The target was a bacterial Ig-like domain-containing protein from Porticoccus sp., of which the sequence used here may be a single domain. The site lay mostly across its strands, where threonines and serines mingle with aliphatic and charged residues, and extended into neighbouring loops. The binder was a 90-residue miniprotein with two helices.

Target sequence: MTASAGTTTTTIDKRSGTLNNLQVWEKITVFSIISGDTTGAATVLLNGIIQKIIVKITDFTTGDGSVDVSLTDNGDNTIFSVTNLADPATHVFSVSESIASEVNIILGFTDPTAAETVTVTLRGI

Starting binder: SRFRRRIERLWEEDDEELDELLEEYQRQLREIERRHEEGGGGPSREEVRAEAERAAREFQEEDNRNAERFMERFREIEEEYEEEEEEEQQ

Structure prediction before any mutation:
Amino acid sequence: MTASAGTTTTTIDKRSGTLNNLQVWEKITVFSIISGDTTGAATVLLNGIIQKIIVKITDFTTGDGSVDVSLTDNGDNTIFSVTNLADPATHVFSVSESIASEVNIILGFTDPTAAETVTVTLRGI
Amino acid sequence: SRFRRRIERLWEEDDEELDELLEEYQRQLREIERRHEEGGGGPSREEVRAEAERAAREFQEEDNRNAERFMERFREIEEEYEEEEEEEQQ
Repeated sequence: MTASAGTTTTTIDKRSGTLNNLQVWEKITVFSIISGDTTGAATVLLNGIIQKIIVKITDFTTGDGSVDVSLTDNGDNTIFSVTNLADPATHVFSVSESIASEVNIILGFTDPTAAETVTVTLRGI
Repeated sequence: SRFRRRIERLWEEDDEELDELLEEYQRQLREIERRHEEGGGGPSREEVRAEAERAAREFQEEDNRNAERFMERFREIEEEYEEEEEEEQQ
């Protein structure tokens, strides 16, 4: 089965200016999920150190199962993996992953019974 | 520093605006699916997906406008910081 990724949104590359030597970035990918979807995928280009992964599942639908999230690099090496994230919730993970390539964001979920979104935010330096 | 705290607050505000847009978008998705179920014929997943994708583009356009405001505000804060440094050096 070819997975539908739903809608992927990359909205903002937030950086501070050079005067303070603060470089902070954020990539936000929104996955739109409808009944019957089982997977989603998106690719983002990153150059830096991922320090936070934020997974927000924002609807109030109960009993819709769980969401698995993994990140892989260009070599298909798993750089992050978590399973059974509940909804509705915001899940925050602190990591330290050096990336200078495309990163694949891969979602797996139990057959959802209602429409929902999953937002994966990668934040780093 | 005062600059860092202002930038952190700007990010917090942007996160809140994004959350509001996401909540509205999620309501639209559920309404799209509900309407197709009530239509009696059961929509194809393809039809539901197409409507959802149109709603997602509207969400993206709204968030693009928020992102433009964020960057404008960010630049204003940077300019204020640069001006303060120049005045302190004089």

All structures and effects described here came from computation, and none was measured by experiment. Each step changed the parent, meaning the best design up to that point.

The first step combined R30W and E33Y in helix 1. Binder R30 had hydrogen-bonded to target T61 and rested on A115, while binder E33 had touched target A114 and A115 and hydrogen-bonded to S35 and the backbone of S35 and A115. The variant was less likely to bind, by the model, and was dropped. It could not be placed with confidence. Bulky rings may have suited these polar loop contacts poorly, although either change could have been responsible.

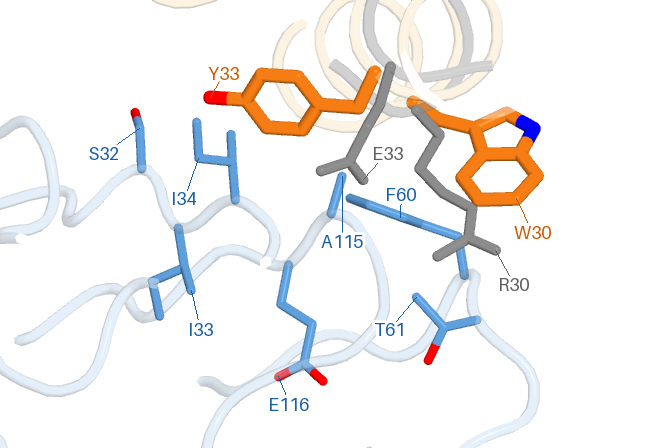
R30W and E33Y near target I34, T61 and A115, with old side chains in gray, new ones in orange and target residues in blue. The close-ups each come from a single predicted structure, whose polar contacts are dashed; the text counts only contacts that most of the models share.

R49L, in helix 2, replaced an arginine that lay against target I34, hydrogen-bonded to the S32 backbone and formed a salt bridge with D37. Predicted affinity fell, and the parent stayed. No reliable pose emerged, but leucine can supply neither polar interaction, which probably explains the loss.

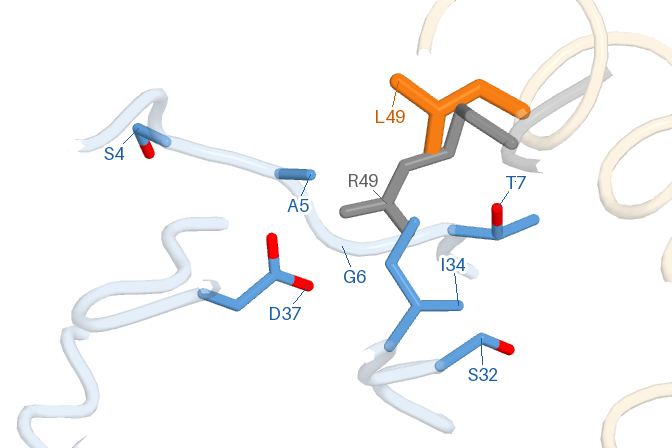
R49L near target S32, I34 and D37.

Q26L altered a helix 1 glutamine that only grazed target T117. The result was a predicted gain, and the variant became the parent. Leucine settled against target T58 and E116, while binder L29 and R30 made new contacts with A115. A compact nonpolar side chain apparently suited the carbon-rich parts of threonine and glutamate.

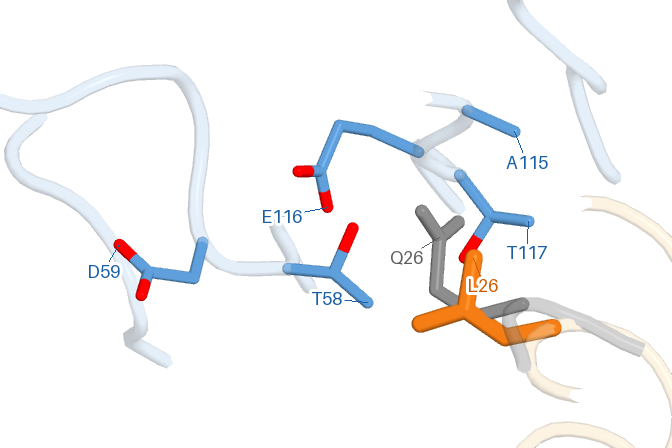
Q26L near target T58, E116 and T117.

L26F then exchanged that leucine, lying on target T58 and E116, for phenylalanine. Predicted affinity fell sharply, and leucine was retained. The complex had no dependable pose, suggesting that greasiness was not enough and that the rigid ring fitted the space badly.

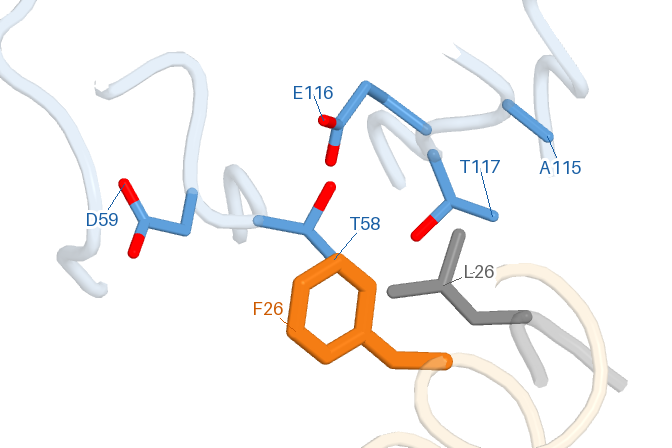
L26F near target T58, E116 and T117.

E33N shortened the glutamate that touched target I34 and A115 and hydrogen-bonded to S35 and A115. This brought a large predicted loss and was discarded. Asparagine still touched A115 but made none of the hydrogen bonds. The length and charge of glutamate were probably needed to bridge the two target loops.

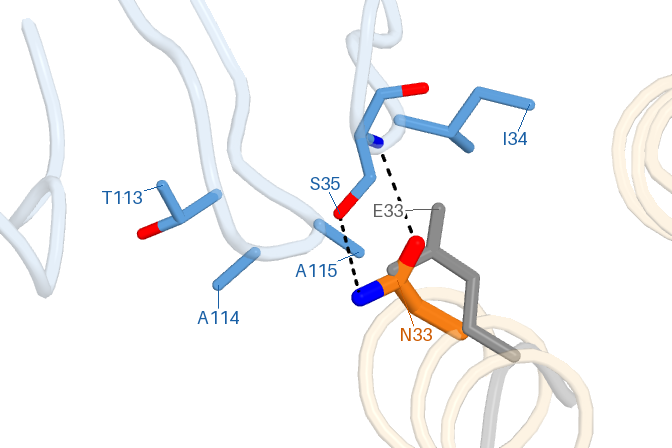
E33N near target I34, S35 and A115.

A67N changed a helix 2 alanine resting on target K14. Predicted affinity was essentially unchanged, so the parent stood. Asparagine merely brushed target D13 and K14, and its amide seemed to find no useful partner.

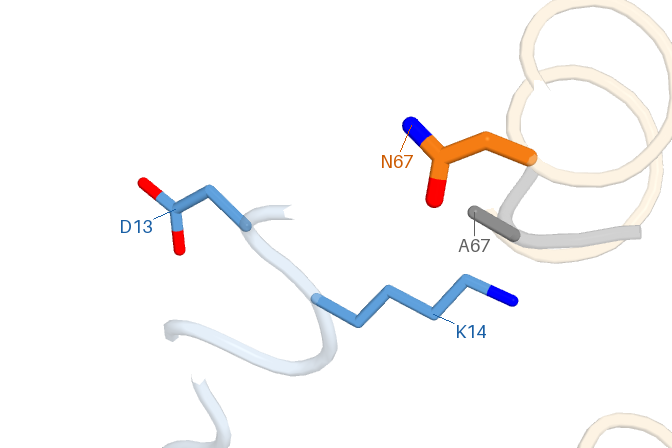
A67N near target D13 and K14.

The next step paired R30K with E80D. In the parent, R30 lay on target A115, hydrogen-bonded to its backbone and formed a salt bridge with E116; binder E80 had no persistent target contact. The variant was more likely to bind, by the model, and both changes were carried forward. Lysine preserved the hydrogen bond and salt bridge, binder E33 regained contact with target A114, and D80 stayed clear of the target. The slimmer cation may have fitted the loop better, but neither change was tested alone.

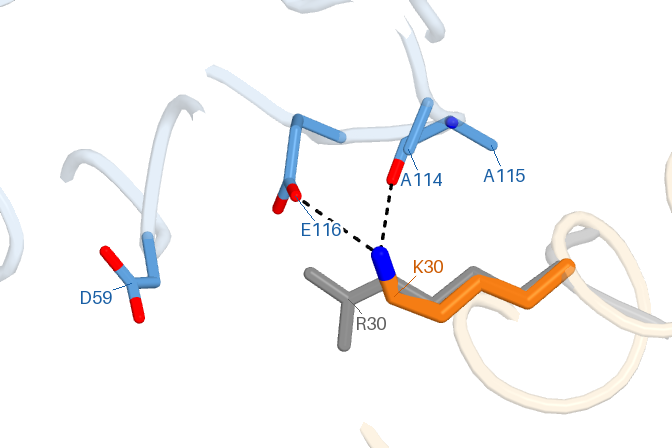
R30K near target A114, A115 and E116.

D19Y and A52V came together. Binder D19 had formed a salt bridge with target K56, whereas A52 had no lasting contact. Predicted affinity rose, giving a new parent. Tyrosine lay against K56, valine lightly touched target T8, S32 and I34, and binder E33 added contact with I34. A ring along the lysine's hydrocarbon stem may have outweighed an exposed ion pair, or valine may have helped fill a gap.

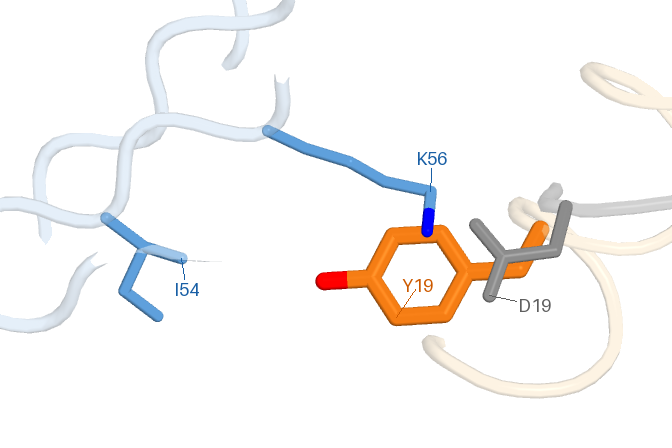
D19Y near target I54 and K56.

F74M replaced a helix 2 ring that covered target S16 and G17. The model showed no appreciable difference, and phenylalanine stayed. Methionine kept only the G17 contact, while binder D14 switched its salt bridge from target K14 to R15. This patch seemed to accept either nonpolar side chain.

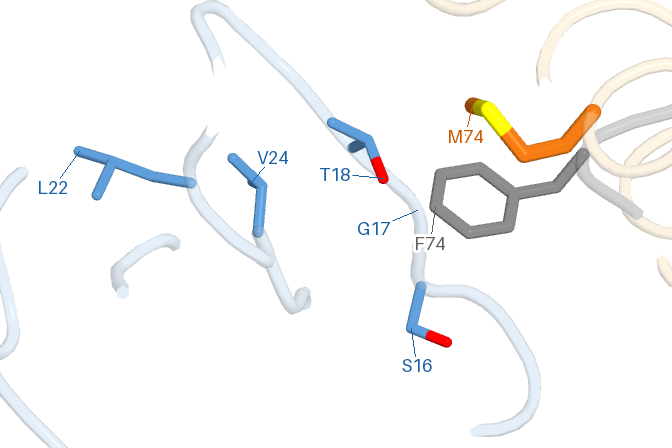
F74M near target S16 and G17.

Y25H changed a tyrosine that hydrogen-bonded to target S32 and rested on S32 and T117. The outcome was a predicted gain, and histidine entered the parent. It kept the hydrogen bond without the packing, so a smaller polar ring evidently sufficed. Binder W11 and D14 also engaged target R15, but they had done so with F74M to no benefit, and the contacts left the gain largely unexplained.

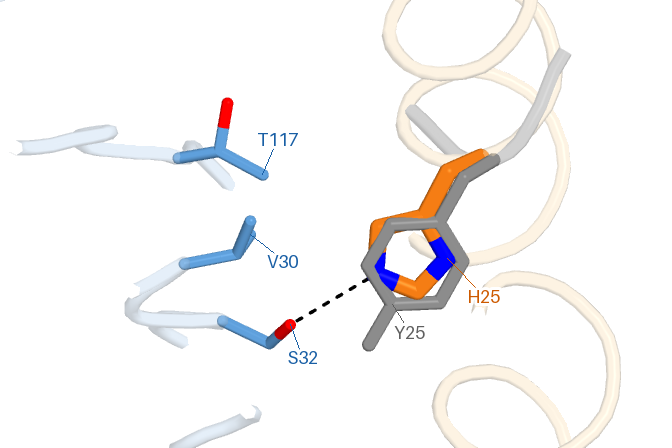
Y25H near target V30, S32 and T117.

K30E was combined with R49K. Binder K30 had bonded to the target A115 backbone and paired with E116; R49 had touched target G6 and I34, hydrogen-bonded to the G6 backbone and paired with D37. Predicted affinity held about level, and neither change was adopted. E30 lost both polar interactions, whereas K49 preserved the hydrogen bond and salt bridge and also reached target S4. Either the K30 salt bridge was dispensable or new contacts offset its loss.

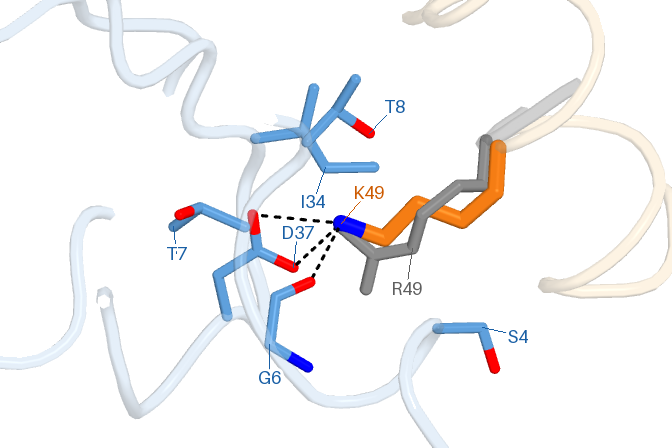
R49K near target S4, G6, I34 and D37.

D14S and F59L followed. Binder D14 had formed a salt bridge with target R15, though close to the like-charged E26, and F59 had covered target I12 and V30. The pair produced a predicted loss and was set aside. Serine hydrogen-bonded to target K14 instead, leucine reached only V30, and binder D63 also lost its salt bridge to R15. Weaker charge pairing, reduced nonpolar coverage or both could have been the cause.

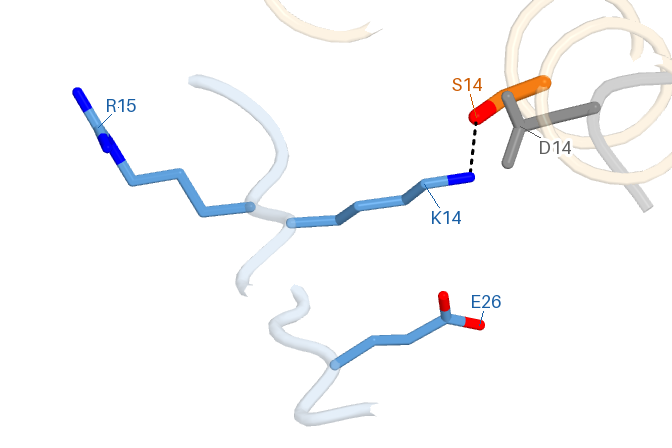
D14S near target K14, R15 and E26.

Another step joined D15G with E53N. Binder D15, also near target E26, had paired with R123, and E53 had leaned on target T8. Predicted affinity declined, leaving the parent in place. Asparagine hydrogen-bonded to T8, but glycine made no stable contact, and binder W11 lost touch with R123. Glycine both removes the charge and tends to loosen a helix, which made it the likelier, though unproven, culprit.

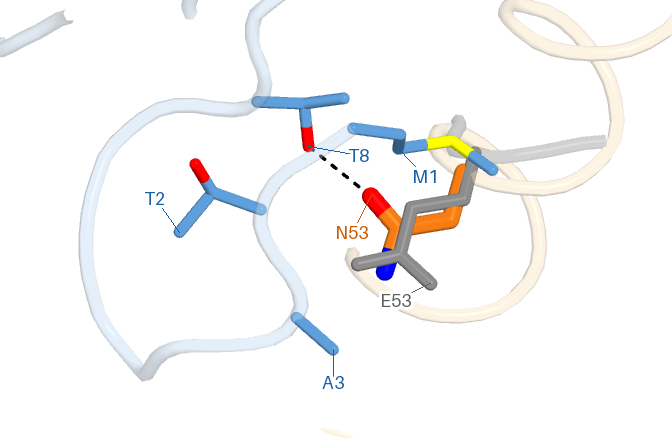
E53N near target T2, A3 and T8.

E78D shortened a helix 2 glutamate that skimmed target T18 and L19. Modelled affinity scarcely moved, and the change was not kept. Aspartate touched L19 and hydrogen-bonded to the backbone of target N20, N21 and L22, but binder contacts with target G6, I12 and G17 disappeared. Gains at this edge may simply have been paid for elsewhere.

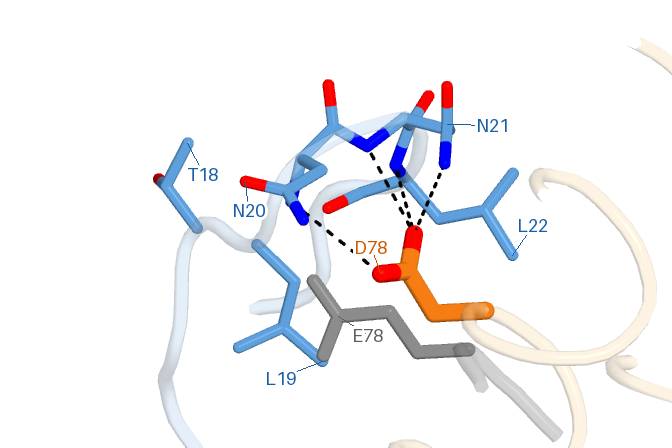
E78D near target L19, N20, N21 and L22.

R49K was tried again, now with D63Y. R49 had engaged target G6, I34 and D37, while binder D63 had touched target I12 and paired with R15. This variant was less likely to bind, by the model, and was rejected. Lysine kept I34 and D37 but lost G6; tyrosine lay on target K14 and I28, and binder W11 and D14 no longer rested on R15. Since R49K had been tolerated in another pairing, disturbance by the tyrosine was a plausible cause.

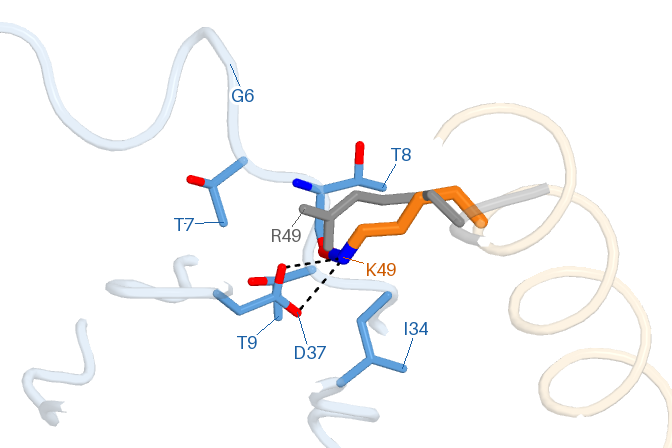
R49K near target G6, I34 and D37.

L26N and L29F changed neighbouring helix 1 leucines, the first lying on target T58 and E116 and the second on S32. Predicted affinity dropped steeply, and both leucines remained. Asparagine touched only T117, while phenylalanine spread over target S32 to I34 and A115 to T117. Despite that broad contact, helix 2 lost packing on target G6, T8 and I12. The ring may have wedged the partners apart, or losing L26 may itself have been costly.

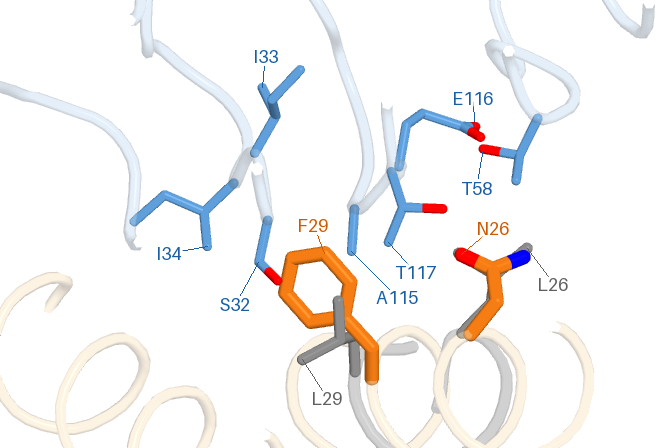
L26N and L29F near target S32, I34, T58, E116 and T117.

L18V was paired with D63L. Binder L18 had rested on target I28, and D63 had engaged I12 and R15. There was no clear predicted gain or loss, and the parent was kept. The pose shifted: valine still met I28, leucine touched target T11, and binder D14 paired with K14. This rearrangement may have compensated for the lost D63 salt bridge.

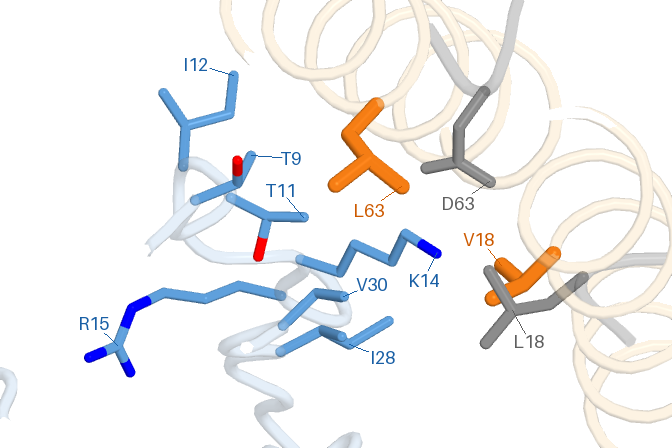
L18V and D63L near target T11, I12, R15 and I28.

The best design overall was therefore the one reached with Y25H, which also carried D19Y, Q26L, R30K, A52V and E80D. By the model, it was far more likely to bind than the start, and its interface was predicted with confidence.

Final binder: SRFRRRIERLWEEDDEELYELLEEHLRQLKEIERRHEEGGGGPSREEVRAEVERAAREFQEEDNRNAERFMERFREIEEDYEEEEEEEQQ

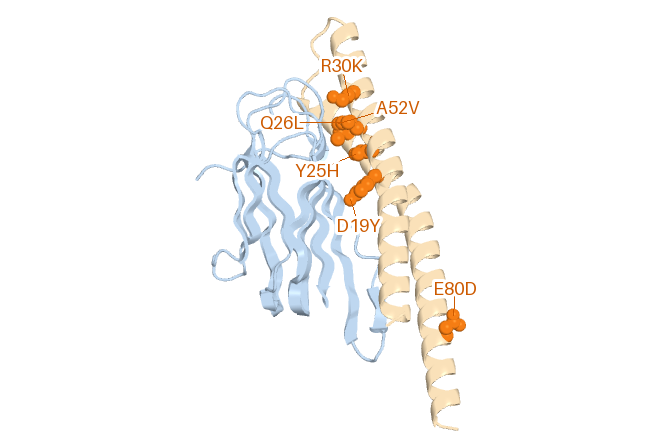
The whole final complex, with the target in pale blue, the binder in pale orange and side chains that differ from the start as orange spheres.

For this target, the predictions favored a close fit beside the loops. The clearest preferences were leucine at binder position 26 against target T58 and E116, glutamate at 33 bridging S35 and A115, and a long cation at 49 reaching across I34 to D37. Histidine at binder position 25 was preferred to tyrosine as the partner of target S32.

Evidence from paired changes was less direct. It favored binder Y19 on target K56, V52 near T8, F59 over I12 and V30, and the acidic D14 and D15 facing R15 and R123. Lysine at binder position 30 accompanied a predicted gain, though its charge did not appear essential, and positions 67, 74 and 78 tolerated the substitutions tried. The model argued against phenylalanine at 26, asparagine at 33 and leucine at 49, and more tentatively against asparagine at 26, glycine at 15 and large rings at 29, 30, 33 or 63.